Designing a minibinder against a RelE/ParE family toxin

The target is a RelE/ParE family toxin from a type II toxin-antitoxin system. The site is a mostly helical surface with adjoining loops, mixing charged and hydrophobic side chains. The binder has 66 residues and meets it with two helices.

Target sequence: MIKSFADRRTSAMFQGKTPKGTPADLVARTQRKLVMIDQATQLDDLRVPPSNSLEALKGDRSSQHSIRVNDQWRICFVWQDGDAHDVEFCDYH

Starting binder: SEAERQARHLGEKIELMLRLRDDARRRAGSLSGEERQEARDFLRMLAKLLRKRARIIEAMRRAEQQ

In silico complex, binder last:
């Protein structure tokens, strides 16, 4: 389950809002993946579908994971005890 | 009660998911193969949550008969 967001834009998308300046199809795809994160009970649930490209991050973000939205955008989060924290829609090229 | 709160919370998530299903249908001609698979998996998840919420509601109705 999602327990927290790192910013208001990501939180607003999870509530069904569409941020200005973000293409509507990108927002819809991101919202579907946010729901996937919220419904996941274990990290491995997020390996499906394969297009998620679930990745453990390195360095200062070693406690974080990401799933892919497209070639430019990811959703980053901290996974702890079956929950997602600090969920963030990230520009990641 | 906890069951009532859980059923309401699921109902709110399901409402968002229904809107996202409808959006995917409207965009069906422009979805990539990856996006079509994502939409199918999303529909499976939605069906599971609908069944879960129905079970919680039924359990609440049975408890009310005491």
């Amino acid at each position: 389950m999602i327990k927290s967001f790192a910013d208001r834009r990501t939180s607003a998308m999870f509530q069904g809002k569409t941020p200005k300046g973000t293409p509507a199809d990108l927002v819809a795809r991101t919202q579907r993946k946010l729901v996937m994160i919220d419904q996941a009970t274990q990290l491995d649930d997020l390996r499906v579908p394969p297009s998620n490209s679930l990745e453990a991050l390195k360095g200062d973000r070693s406690s974080q994971h990401s799933i892919r939205v497209n070639d430019q955008w990811r959703i980053c989060f901290v996974w702890q005890d079956g929950d997602a924290h600090d969920v963030e829609f990230c520009d990641y090229h | 009660s906890e069951a009532e709160r859980q059923a309401r919370h699921l109902g709110e998530k399901i409402e968002l998911m229904l809107r996202l299903r409808d959006d995917a249908r409207r965009r069906a001609g422009s979805l990539s193969g990856e996006e079509r698979q994502e939409a199918r998996d999303f529909l499976r998840m939605l069906a599971k949550l609908l069944r879960k919420r129905a079970r919680i509601i039924e359990a609440m109705r049975r408890a009310e008969q005491q």

Every structure here is modeled, and every statement about binding is a prediction from those models, not a measurement. Each candidate adds mutations to the working design, the best binder so far, and is compared with it.

Candidate 1 introduces H9→R, K13→R and M45→Q, and the predicted effect on binding is neutral. On the first helix, R9 reaches target M1, while R13 keeps the salt bridge to target D38 and adds contact with target F14. On the second, Q45 gives up methionine's packing against target V35, M36 and Q39. Gains and losses may cancel, and the working design stays.

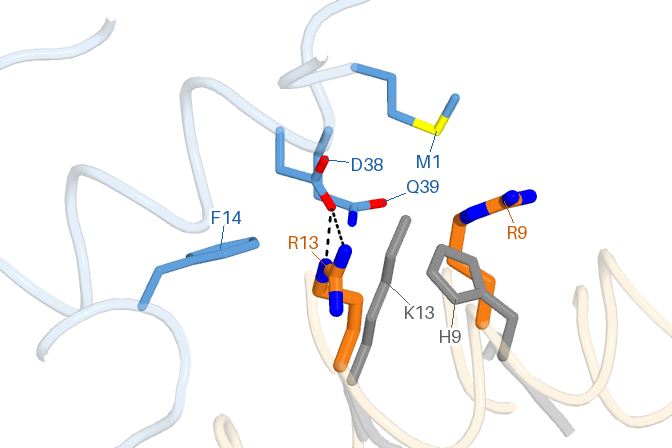
K13→R and H9→R near target M1, F14, D38 and Q39, with old side chains gray, new ones orange and target residues blue. The close-ups each come from a single predicted structure, whose polar contacts are dashed; some don't hold up in repeat predictions, and the text doesn't count them.

Candidate 2, with K13→W, L20→V and R27→F, should bind far less tightly than the working design, according to the model. Tryptophan cannot keep the salt bridge to target D38, and the shorter valine holds target Q31 but loses R32. Although F27 lies against target A24, D25 and A28, the binder shifts, and its E34 loses salt bridges to target R29 and R68. The mutations are dropped.

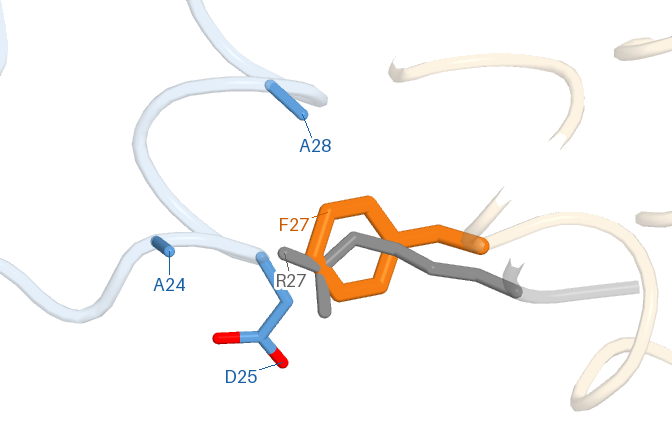
R27→F beside target A24, D25 and A28.

The computed verdict on candidate 3, M17→L with R27→K, is improved binding. Leucine takes over methionine's contact with target V35. Where arginine merely rested against target D25, K27 forms a salt bridge. That may explain the gain, despite like charges nearby: K27 is close to target R32, and binder D23 to target D25. This becomes the working design.

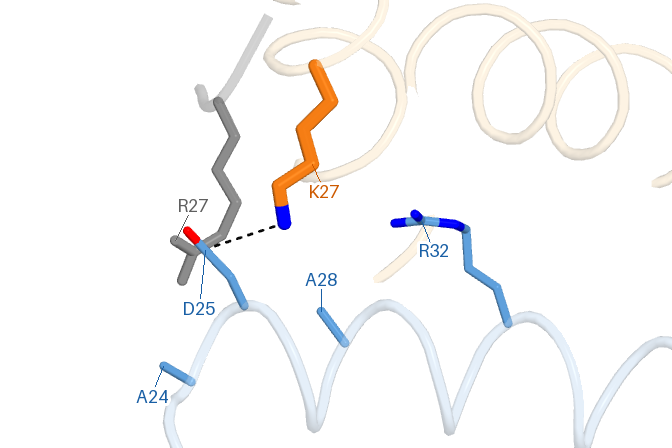
R27→K with target A24, D25, A28 and R32.

Candidate 4 combines L16→F, E38→L and F42→M, and is predicted to be very unfavorable for binding. The model cannot place this binder reliably, so its new contacts are unknown. L16 was peripheral and F42 lay against target R32 and V35. E38 made salt bridges to target R29 and K33 and a hydrogen bond to S51, none of which leucine can supply. The candidate is set aside.

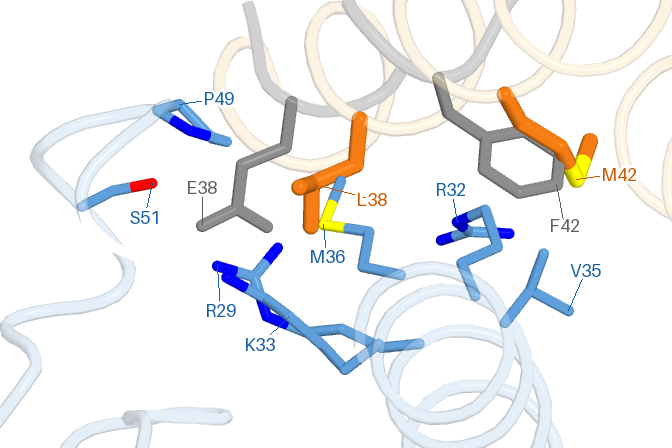
E38→L and F42→M with target R29, R32, K33, V35 and S51.

Candidate 5, carrying F42→D, M45→Q and L46→I, is expected to bind more tightly than the working design. The binder settles into a new position, with D42 forming salt bridges to target R32 and K33. I46 covers target R32, V35 and M36, where leucine had no lasting contact, apparently inheriting phenylalanine's hydrophobic role. Q45 reaches target V48 and P49 and hydrogen-bonds to the backbone of target D45. Since M45→Q was also in a neutral candidate, its value may depend on its neighbors. All three are kept.

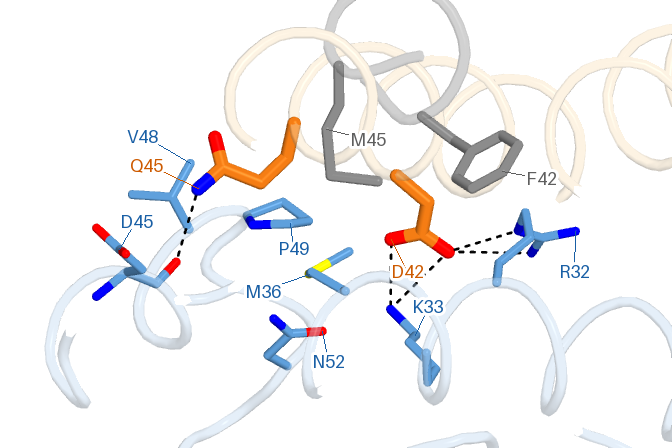
F42→D and M45→Q among target R32, K33, M36, D45, V48 and P49.

For candidate 6, with K13→L, E34→R and K52→R, the predicted verdict is improved binding. L13 trades a hydrogen bond to the backbone of target F14 for nonpolar contact with F14 and Q39. Position 34, idle since the shift, now forms a salt bridge with target D71, though it sits near target R68. R52 keeps lysine's links to target T41 and D45, and its broader charged group adds a hydrogen bond to the backbone of target Q39. Any of these could contribute, and all enter the working design.

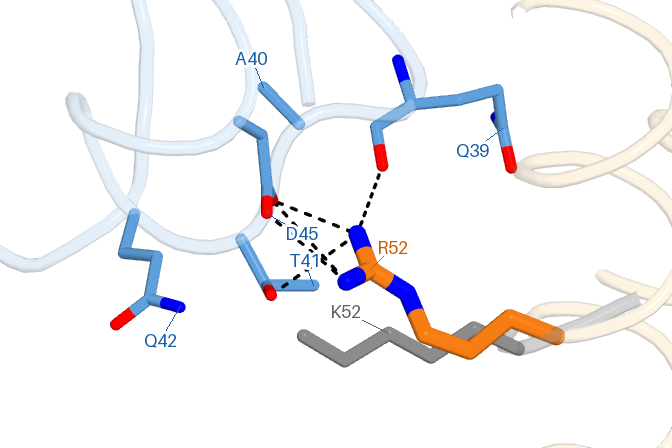
K52→R beside target Q39, T41 and D45.

Candidate 7 brings L13→W and L31→H, with a strongly unfavorable predicted effect. No dependable binding arrangement emerges. L31, in the binder's loop, only grazed target D25, so a likelier cause is that tryptophan is too bulky for leucine's place by target F14 and Q39. Neither mutation is kept.

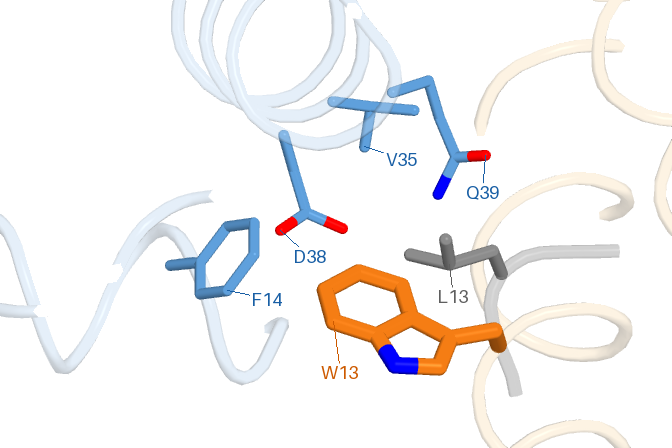
L13→W near target F14, V35, D38 and Q39.

In the model, candidate 8, with L20→Y, Q45→V and R52→L, should bind less tightly than the working design. Y20 retains target A28 and Q31 but loses R32, while V45 still meets target V48 and P49. The clearest loss is at 52, where leucine cannot make arginine's hydrogen bonds to target Q39 and T41 or its salt bridge to D45. The working design stands.

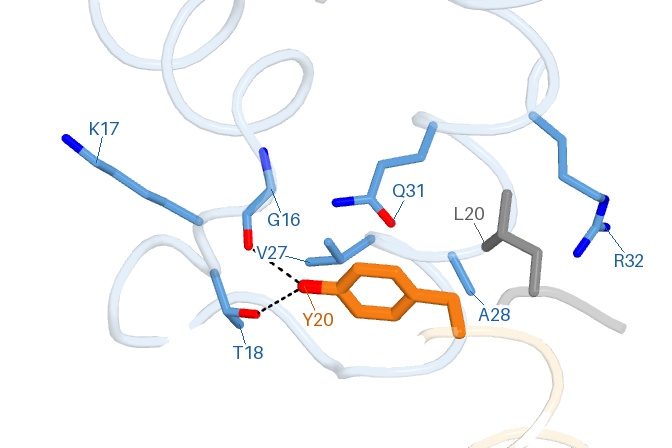
L20→Y with target A28, Q31 and R32.

The modeled verdict on candidate 9, R5→F, H9→Y and E38→V, is sharply reduced binding. F5 removes a positive charge near target K3 but finds no partner. Y9 loses histidine's contacts with target M1 and F14 and its hydrogen bond to target D38. V38 forfeits salt bridges to target R29 and R68, and the binder moves. The lost polar anchors probably outweigh any relief of repulsion, and the candidate is discarded.

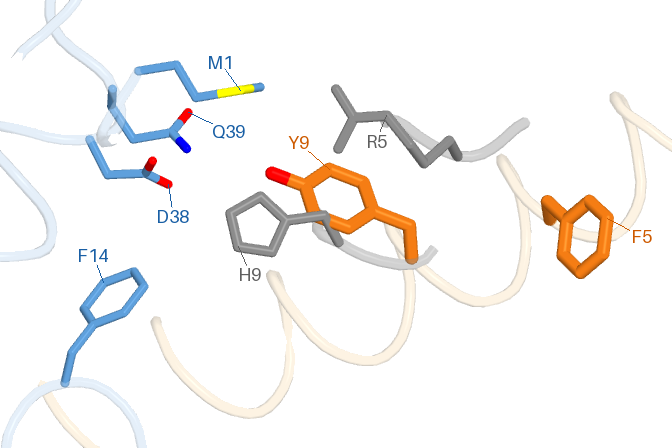
H9→Y and R5→F near target M1, F14, D38 and Q39.

Candidate 10 makes L13→F, E35→L and D42→S, which together are computed to be highly unfavorable. F13 only brushes target F14, and L35 gives up a salt bridge to target R29. Serine hydrogen-bonds to target K33 but cannot replace aspartate's salt bridges to R32 and K33. Removing acids from this basic patch is a plausible cause. Nothing is carried forward.

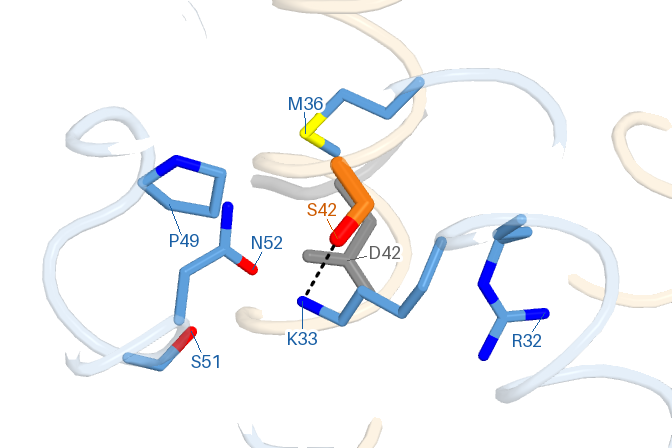
D42→S with target R32, K33 and M36.

Candidate 11, with R34→E, D42→N and R52→K, is expected to bind far less tightly than the working design. The binder is displaced, E34 loses arginine's pairing with target D71, and K52 scarcely reaches target Q39. N42 resembles aspartate in shape but lacks its charge, and simply rests against target R32. Glutamate at 34 and lysine at 52 both served in the design before candidate 6, which casts suspicion on N42 without isolating it. The candidate is dropped.

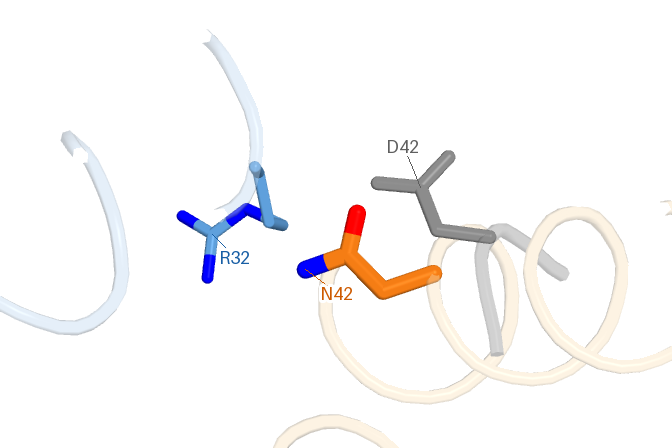
D42→N beside target R32, with the old binder laid onto the new pose.

The predicted verdict on candidate 12, L13→N, D42→S and R53→K, is much weaker binding. N13 and K53 both engage target D38, by a hydrogen bond and a salt bridge respectively. However, position 13 leaves target F14, K53 loses arginine's hydrogen bond to target Q39, and S42 keeps only a hydrogen bond to target R32 as the binder shifts. The new contacts apparently cannot compensate, so the working design remains.

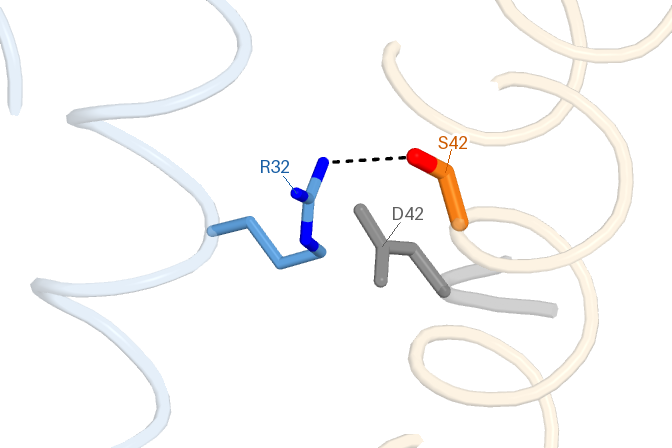
D42→S next to target R32, with the old binder superimposed on the new pose.

Candidate 13 joins K27→E, E38→R and D42→N, and its modeled effect is very unfavorable. The binder's placement is too uncertain to read contacts from. The mutations put an acid near target D25, a positive charge near target R29 and R68, and a neutral group by target R32 and K33. Each works against charge matching, and none is adopted.

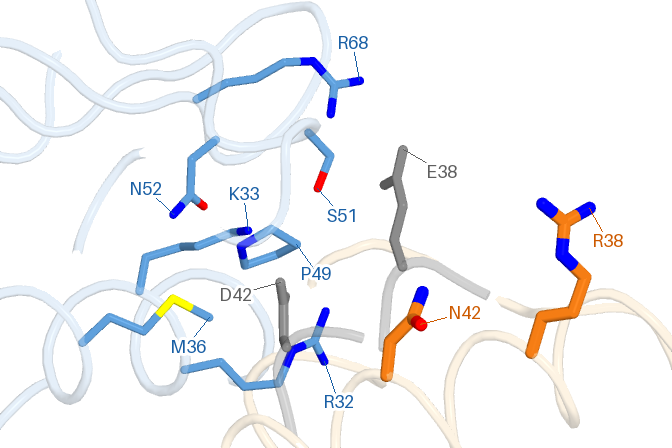
D42→N and E38→R near target R32, K33, S51 and R68, with the variant laid onto the earlier design's pose.

Candidate 14, with E15→R, K27→N and L43→F, is predicted to bind about as well as the working design. Position 15 stays clear of the target, and F43 lies against target R32 as leucine did. K27 has been marginal in the current arrangement, only skimming target A24 and D25, so losing it seems to cost little. The working design is unchanged.

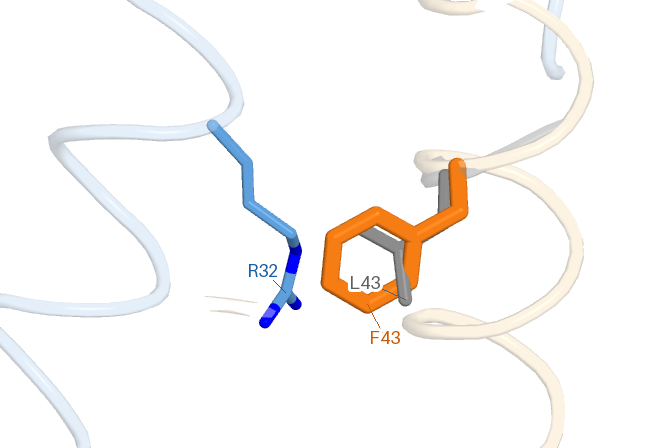
L43→F against target R32.

The computed verdict on candidate 15, L13→M with R40→S, is essentially unchanged binding. Position 40 has no regular partner either way. M13 keeps target F14 and exchanges Q39 for V35, suggesting that a flexible hydrophobic chain can stand in for leucine. With no gain, the mutations are left out.

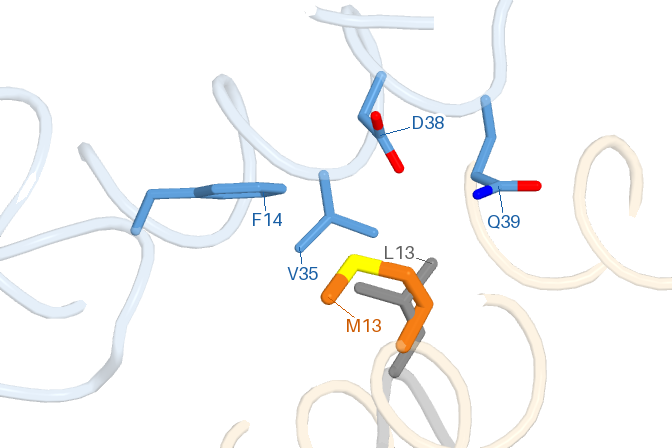
L13→M among target F14, V35, D38 and Q39.

Candidate 16 introduces L20→P, D42→E and L50→M, and is predicted to be strongly unfavorable. Proline loses leucine's contacts with target A28, Q31 and R32 and may distort the first helix. The longer E42 keeps a salt bridge to target R32 but loses K33 and M36, while M50 leaves target Q39. These losses cannot be separated, and the candidate is not kept.

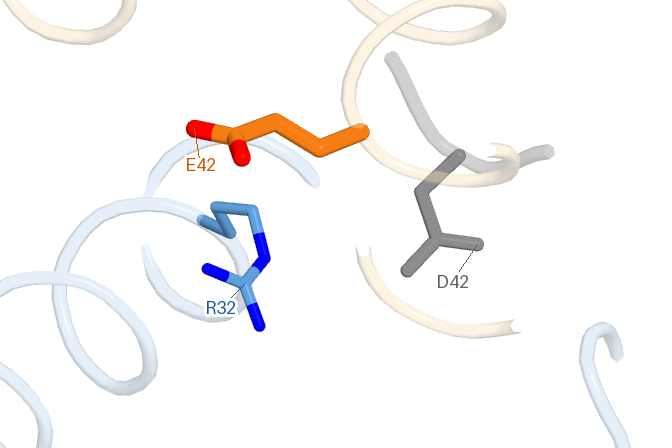
D42→E by target R32, with the old binder laid onto the new pose.

The best design is candidate 6, which carries K13→L, M17→L, R27→K, E34→R, F42→D, M45→Q, L46→I and K52→R. It is predicted to bind far better than the starting binder, with a confidently modeled interface.

Final binder: SEAERQARHLGELIELLLRLRDDARRKAGSLSGRERQEARDDLRQIAKLLRRRARIIEAMRRAEQQ

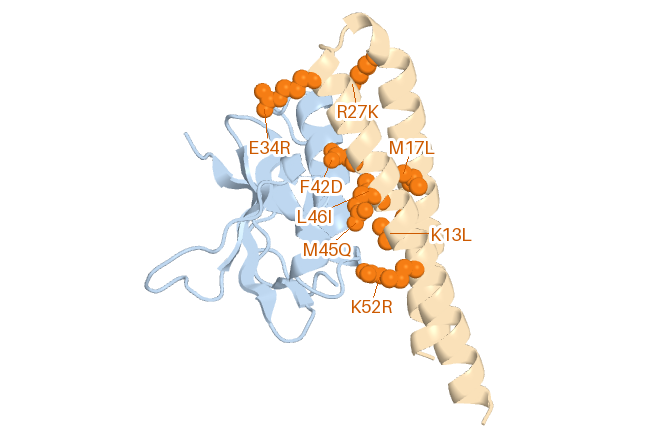
The final complex, with the target pale blue, the binder pale orange and side chains that differ from the start as orange spheres.

The predictions favor a second helix that matches the target's charges, though mutations always came in groups, so individual roles are inferred. Binder E35 and E38 face target R29, with E38 also reaching R68, and a short acid at 42 pairs with target R32 and K33. Arginine suits 52, against target Q39, T41 and D45, and 53, against Q39. R34 pairs with target D71, but that contact seems more dispensable.

Around these, the models favor aliphatic side chains: leucine or methionine at binder position 13 for target F14, leucine at 20 for target A28, Q31 and R32, and I46, L49 and L50 along target V35, M36 and Q39. Binder H9 and Q45 hold the edges, while 15, 27, 40 and 43 tolerate the substitutions in the neutral candidates. The predictions argue against aromatics at 13, proline at 20, a hydrophobic residue at 52, and removing or reversing the negative charge at 38 or 42.